The starting design was a small helical protein of 88 residues, modelled against primosomal protein I. Both the structures and the outcomes described here were computed rather than measured, so every effect on binding is a prediction.

Target sequence: MSNVVRIEELRLQQVAKQKTEQQGAKKVSVDDGFTAIPNELLKAILRSKVLGWKGSYLLATILKTLSWHKESDWFTHSQVCEMMNIEPTKYHINQLSAARKELIKERVLFESGKKTGVNLDVFKWEMVNPEKVGSSRNNRDLIPEKVGNGYPEKVGNTKETITKEKINTPIIPQGENLPDGKSLAKSPRRVGEKINFDQIAECWNSENENRGGQLPFVEKINDKRKRAIKKFLGELKAPTAECAANYFRAFFEAMKPHHWGENDRGWRANFDFAIRADIVLRVREEAL

Starting binder sequence: PDFRELYEREGLRKAMRPAFAMLHEYYLEVDRAVREGRIDEARRLQELALAIVRQAEAIAALPEVPERARRKILRLARNHRRAHERLL

The predicted pose of the binder on its target:
């Protein structure tokens, strides 16, 4: 009989209790599912005064894409009807099709192949203005050019918000990450001619632990690892524990699913992989 | 995202893989927000990440989930919760 089994039982009981209490309160919460919407997008929707079928279609598109951190997705008008809790009659499908077409024309939505997405460059939204009903604002000549080109450019430009950090220039946030390690920040470069190999391994182990401990920890530093650490420190801006910690943070941020074990072999990245000179270069060049 | 709905539609594996992938994405965003001094944003993002953790825990608690899968999901959920709580 182990305490682990009883702890798991108590935790499962707590989860079930929380779920029952949540249902009894009859209030929605993020535990029922959520969509993270940028505030500027939400403000753009409010300012556009989009309503009716167009409003419904836009919300359905947000639920199909942004809710899942996707820029676009394929979905049918019948699926939108299901989301709206209405029958997919010919009339309802035609209304949704027209709404989609109008939203694309207004650059609120975009089409990429069979996929539909929300144009996050909200400053380019071109809502129809009733005041412009006159023939001078007639777009009889503009439709072919705007419809064909509005999509891909807006999607591509929006991706720039994803590339935020300059890994190539490691800025060292000393006081924020190592409050209990602050006394160590000065030691390695003062007088000692020797490398503190344990401190470098601790940088890896600390970053790994901060992210849930999903990769192998460093337990021993043999002579092979000492030579590898020496070479690794020579690849950094400075051969310091601070630069090593900044590199490991950048490495963990650059990791792809297969580095986390999402591959056929179950291989996971580890300390020895991360400190290779070719890997350091690939992280610096955002090519990992 | 609604991972209970995804689980009911697609099954356990197809729901849990993107749940833990998205938890990692949130960890990176919260960490970045903290480093850039945007603490209020970091707290809001962390709350959303912890909601994904609670969805995974609730799915693992379903009686039809095999015991081996339940233990793996709860272990991963605990690891992600601990990692997120250490950021703030």
């Amino acid at each position: 009989m182990s305490n682990v089994v009883r702890i798991e039982e108590l935790r499962l009981q707590q989860v079930a209790k929380q779920k029952t209490e949540q249902q009894g309160a009859k209030k929605v919460s993020v535990d029922d599912g959520f969509t993270a919407i940028p505030n500027e997008l939400l403000k753009a929707i409010l300012r556009s005064k989009v309503l009716g079928w167009k409003g419904s279609y836009l919300l359905a598109t947000i639920l199909k894409t942004l809710s899942w951190h996707k820029e676009s997705d394929w979905f049918t008008h019948s699926q939108v009807c299901e989301m709206m809790n209405i029958e997919p009659t010919k009339y309802h499908i035609n209304q949704l099709s027209a709404a989609r077409k109008e939203l694309i024309k207004e650059r609120v939505l975009f089409e990429s192949g069979k996929k539909t997405g929300v144009n996050l460059d909200v400053f380019k939204w071109e809502m129809v203005n009733p005041e412009k009903v006159g023939s001078s604002r007639n777009n009889r000549d503009l439709i072919p050019e705007k419809v064909g080109n509005g999509y891909p450019e807006k999607v591509g430009n929006t991706k720039e918000t994803i590339t935020k950090e300059k890994i190539n220039t490691p800025i060292i946030p000393q006081g924020e990450n190592l409050p209990d390690g602050k006394s160590l920040a000065k030691s390695p470069r003062r007088v000692g001619e020797k490398i503190n190999f344990d401190q470098i391994a601790e940088c890896w182990n600390s970053e790994n632990e901060n992210r849930g401990g999903q990769l192998p920890f460093v337990e021993k530093i043999n002579d092979k690892r000492k030579r590898a650490i020496k070479k690794f420190l020579g690849e950094l801006k400075a051969p310091t524990a601070e630069c090593a910690a900044n590199y490991f943070r950048a490495f963990f941020e650059a990791m792809k699913p297969h580095h986390w074990g999402e591959n056929d072999r179950g291989w996971r990245a580890n300390f020895d992989f991360a400190i290779r000179a070719d890997i350091v270069l690939r992280v610096r060049e955002e090519a990992l | 995202p609604d991972f209970r709905e995804l689980y009911e539609r697609e099954g356990l594996r197809k729901a849990m893989r993107p749940a833990f992938a998205m938890l990692h994405e949130y960890y990176l965003e919260v960490d970045r927000a903290v480093r850039e001094g945007r603490i209020d944003e970091a707290r809001r993002l962390q709350e959303l990440a912890l909601a994904i953790v609670r969805q995974a825990e609730a799915i693992a608690a379903l009686p039809e989930v095999p015991e081996r899968a339940r233990r793996k999901i709860l272990r991963l959920a605990r690891n992600h919760r601990r990692a997120h709580e250490r950021l703030l």

The binder's second helix bridged two regions of the target. On one side, its M22, E25 and Y26 met a loop patch formed by target F34, W68 and H69, which the binder's N-terminus and first and third helices also covered. On the other side, its H24, Y27, L28, D31 and R35 faced a more charged surface that included target R211, R249, E253 and W260. The fourth helix added a salt bridge from binder R86 to target E209.

## Step 1: Positions 22 and 51

Taken as a pair, M22→R/A51→V appeared to disfavor predicted binding strongly. Binder M22 had rested against target W68 and H69, and A51, in the third helix, against target V30 and F34. The variant could not be placed reliably, so its contacts were unknown. A charge in the aromatic patch or a branched side chain in a tight space could each have been responsible. The starting design remained the current lead.

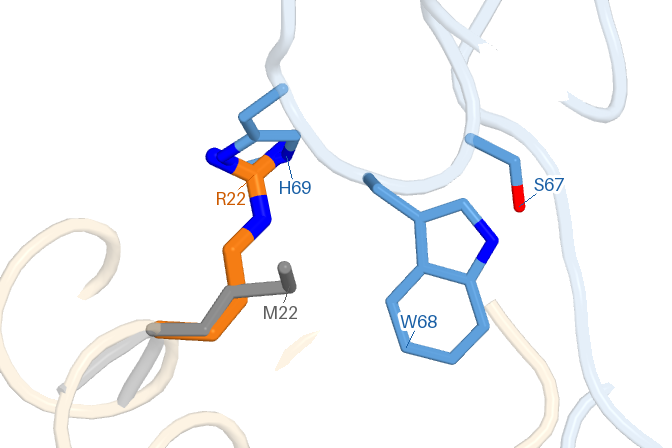
M22→R overlaid on the earlier pose, with the old side chain in gray, the new one in orange, and target S67, W68 and H69 in blue. These views use one predicted model apiece and draw its polar contacts as dashes; only those that persist from model to model count as bonds in the text.

## Step 2: Positions 1 and 86

The P1→K/R86→I variant's predicted grip was far looser than before, and it was discarded. Binder P1 had lain against target F34 and W68 and made a main-chain hydrogen bond with F34, while R86 had paired with target E209. Again, no trustworthy pose emerged. Lysine lacks the compact ring that suits proline to aromatic faces, and isoleucine cannot form a salt bridge, so either mutation may have contributed.

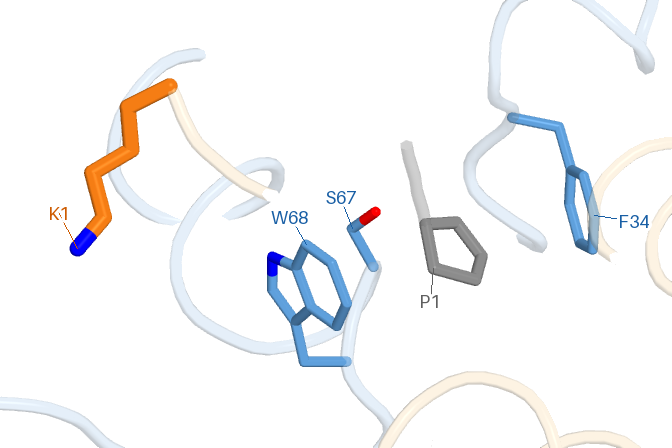
P1→K overlaid on the earlier pose, beside target F34, S67 and W68.

## Step 3: Positions 27 and 28

When Y27→R/L28→R was put into the binder, predicted affinity fell, and the current lead stood. Binder Y27 had touched target N210 and R211, with a hydrogen bond to the N210 backbone, and L28 had leaned on target E253. Neither arginine found a lasting partner. The pose shifted, and binder H24 lost its hydrogen bond to target W260. Repulsion from target R211 was a plausible cause.

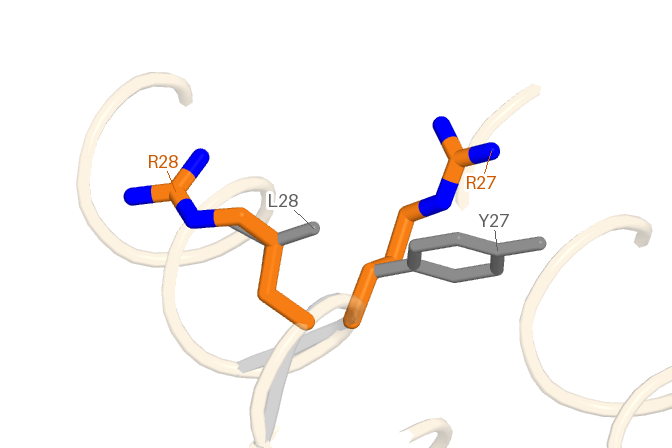
Y27→R/L28→R, with the old binder overlaid on the new pose and no target residue near enough to draw.

## Step 4: Positions 28 and 44

If L28→N/R44→I were made, the models suggested, binding would probably be improved. Binder N28 kept the leucine's contact with target E253 and added hydrogen bonds to the E253 backbone and to target R211. An amide can both donate and accept, which suits a site offering a carbonyl and an arginine. Position 44, in the binder's third helix, had no persistent contact before or after.

As the pose shifted, binder R17 gained a hydrogen bond to the target N263 backbone, while binder H24 and Y26 lost theirs to target W260 and H69. The contacts pointed to N28, although its effect was not isolated. Both mutations were carried forward in the new lead.

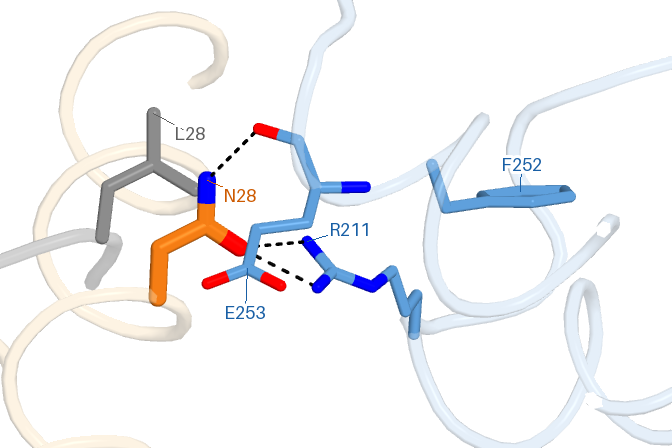
L28→N beside target R211, F252 and E253.

## Step 5: Positions 32 and 45

R32→E/L45→V yielded a binder predicted to grip the target about as firmly as the current lead. In the second helix, R32 had lain against target E165 and K166; the glutamate stayed by K166 and hydrogen-bonded to target T163. Neither side chain at binder position 45 engaged the target steadily. In the shifted pose, binder Y26 regained its bond to target H69, while binder R86 lost one to target N210. Gains and losses may have cancelled, and the mutations were not kept.

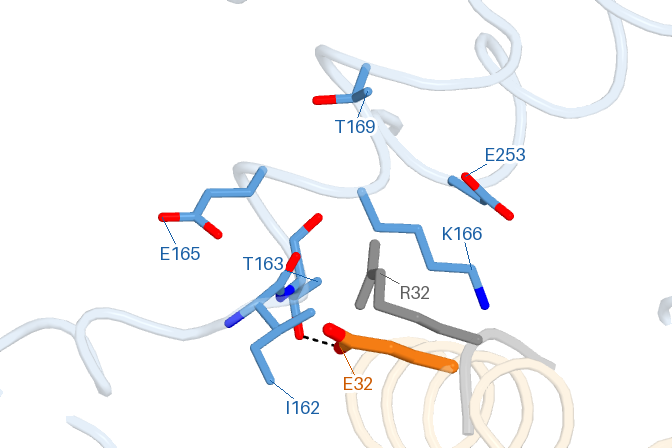
R32→E near target T163, E165, K166 and E253.

## Step 6: Positions 25 and 27

Against this target, E25→R/Y27→R was computed to be strongly unfavorable. Binder E25 had hydrogen-bonded to target H69, whereas R25 only grazed target W68 and H69. Binder Y27 had lain along target R211, but R27 held no regular contact, and the binder adopted a different pose. Arginine at position 27 had now featured in two rejected variants, although never alone. Losing the hydrogen-bond acceptor at position 25 may have added to the cost.

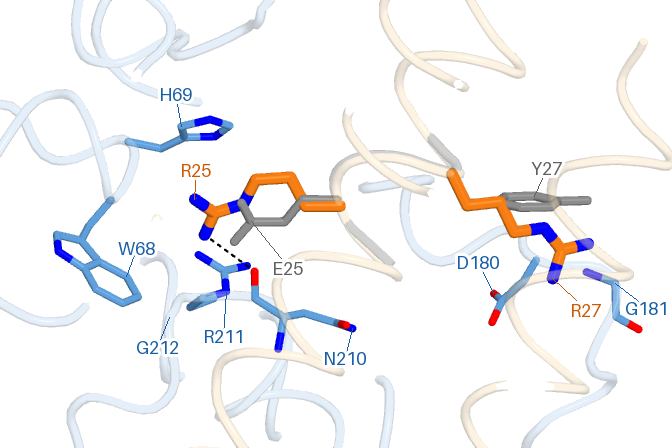
E25→R/Y27→R, with the old binder overlaid on the new pose, near target W68, H69, N210 and R211.

## Step 7: Positions 29 and 36

Taken together, E29→W/E36→T appeared to disfavor binding in the models, and neither was retained. In the second helix, E29 had only brushed target T163, and the tryptophan settled against target H69. Threonine removed the negative charge that binder E36 had held near target E165, without finding a partner itself. The pose moved, and binder Q55 gained a hydrogen bond to the target V30 backbone. These seemingly helpful changes did not explain the result.

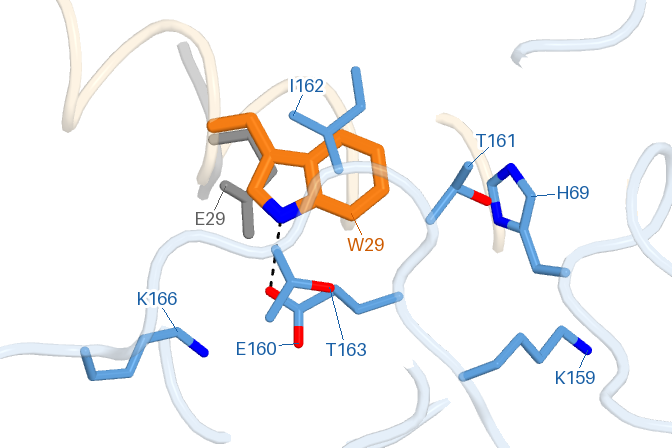
E29→W among target H69, I162, T163 and K166.

## Step 8: Positions 3 and 76

The F3→P/L76→T variant's modelled grip was looser than before, leaving the current lead in place. Proline gave up the contact between binder F3 and target W68. In the fourth helix, T76 scarcely reached target Q214, against which the leucine had rested. In the shifted pose, binder I52 met target H69, but binder P1 lost its hold on target F34 and binder M22 left target W68. Removing an aromatic ring, or placing proline in the first helix, may have unsettled this whole patch.

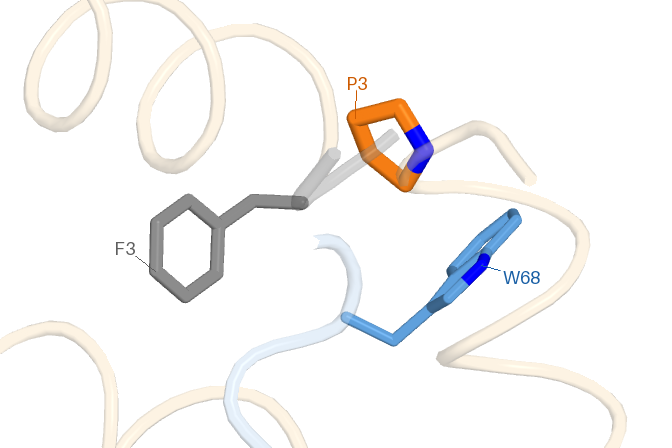
F3→P beside target W68.

## Step 9: Positions 41 and 86

When E41→P/R86→F was introduced, predicted affinity fell sharply, and the variant was dropped. Binder E41 had made no consistent target contact, and R86 had hydrogen-bonded to target N210. No dependable placement was found for the variant. Proline could have disturbed the third helix, and phenylalanine could not replace the arginine's polar contact, but the two effects were inseparable.

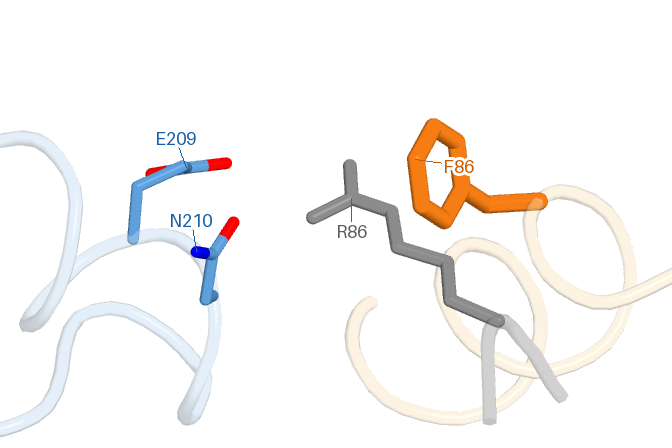
R86→F overlaid on the earlier pose, beside target E209 and N210.

## Step 10: Positions 2 and 17

If D2→M/R17→Q were made, binding would probably be compromised, according to the prediction. Binder M2 kept the aspartate's contact with target G33 and also reached target D32. In the second helix, R17 had hydrogen-bonded to the backbone of target G261 and N263, whereas the shorter glutamine merely skimmed target E262.

The pose shifted, giving binder Y27 and R86 bonds to the backbone of target N210 and E209. However, binder P1 and N79 lost hydrogen bonds to target F34 and G212, and binder R35 lost its salt bridge to target E253. The reach of R17 may have helped hold the binder in register. Neither mutation was kept.

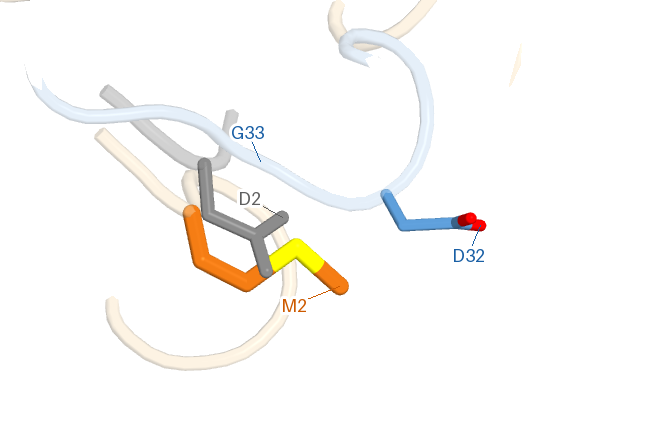
D2→M beside target D32 and G33.

## Step 11: Positions 28 and 29

N28→R/E29→Q yielded a binder expected to grip less firmly than the current lead, and it was set aside. Neither new side chain engaged the target steadily, so the bonds from binder N28 to target R211 and E253 disappeared, along with E29's faint contact with target T163. As the pose moved, binder R17, R35 and N79 lost their links to target N263, E253 and G212, respectively. As in step 3, arginine seemed too long or too positive for the site beside target R211.

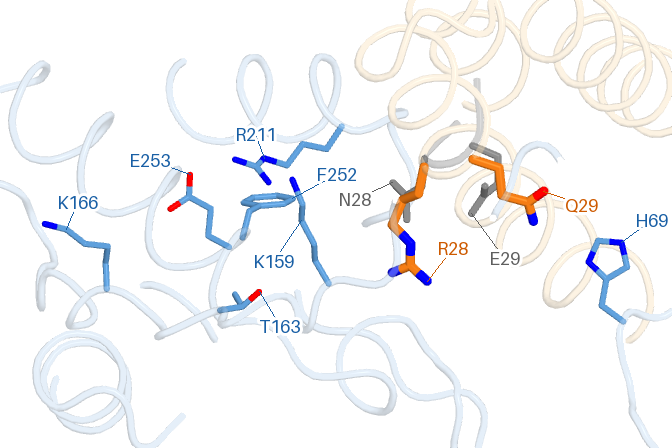
N28→R/E29→Q near target H69, T163, R211 and E253.

## Step 12: Positions 21 and 22

For A21→S/M22→F, the predicted effect on binding was favorable. Binder A21 had sat against target P257, and serine, only a little larger, supplied a hydrogen bond to target E262. Binder F22 lay against target W68 and H69, as methionine had. Elsewhere, binder R86 lost its bond to target N210. Either the new hydroxyl or the aromatic ring could have accounted for the gain, and the variant became the current lead.

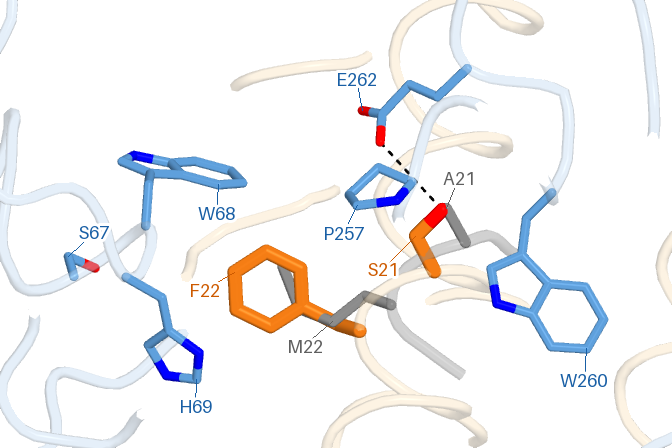
A21→S/M22→F with target W68, H69, P257 and E262.

## Step 13: Positions 18 and 22

Taken as a pair, P18→K/F22→M appeared to favor predicted binding, and the variant took over as the current lead. Early in the second helix, P18 had simply touched target E262. Lysine formed a salt bridge with it and also lay against target W68, a setting suited to a long aliphatic stem with a charged tip. The restored M22 retained contact with target W68 and H69.

Binder A51 gained contact with target F34 and binder R86 bonded to the target N210 backbone, while binder D2 left target G33. Lysine seemed the likelier source of the improvement, although it was not tested alone.

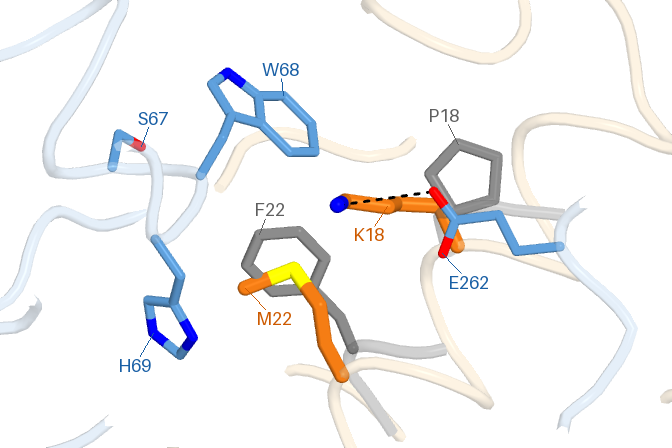
P18→K/F22→M with target S67, W68, H69 and E262.

## Step 14: Positions 26 and 29

The Y26→T/E29→I variant's computed grip was looser than before, and it was rejected. In the current lead, binder Y26 lay against target F34 and H69 and hydrogen-bonded to H69, which the short threonine hardly reached. Binder E29 had made only glancing contact with H69, and isoleucine made none that persisted. Loss of the tyrosine was the more plausible cause, though every variant altered at position 29 had fared worse.

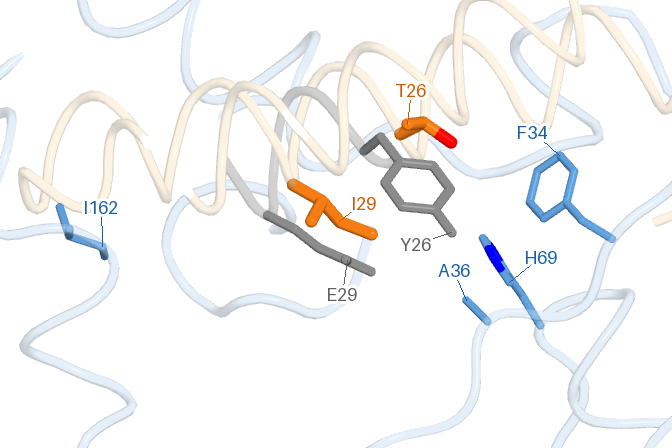
Y26→T/E29→I near target F34, A36, H69 and I162.

## The resulting design

The best design was that of step 13, predicted to bind far better than the start and modelled with a confident interface. It carried P18→K/A21→S/L28→N/R44→I, with methionine back at position 22.

Final binder sequence: PDFRELYEREGLRKAMRKAFSMLHEYYNEVDRAVREGRIDEARILQELALAIVRQAEAIAALPEVPERARRKILRLARNHRRAHERLL

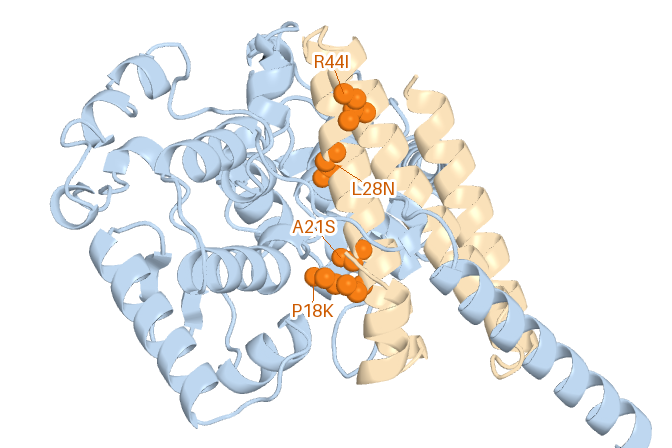
The final complex, with the target in pale blue, the binder in pale orange, and side chains that differ from the start as orange spheres.

## What the predictions favored

Over target F34, W68 and H69, the predictions favored a largely nonpolar cover. The binder supplied it through P1, F3, L6, methionine or phenylalanine at position 22, Y26, L48, A51 and I52, with E25 and Y26 hydrogen-bonding to H69.

Elsewhere they favored polar side chains of suitable length. The target loop from G261 to N263 was met by long, basic residues at binder positions 17 and 18 and a small hydroxyl at 21. Target R211 and E253 suited a short amide at binder position 28, flanked by Y27, while binder D31, R35 and R54 formed salt bridges with target R249, E253 and D31, respectively.

The predictions argued against arginine at binder positions 22, 25, 27 and 28, new prolines in the helices, nonpolar replacements for R86, and giving up P1, F3, R17 or Y26. Because the mutations came in pairs, each of these preferences remained an inference.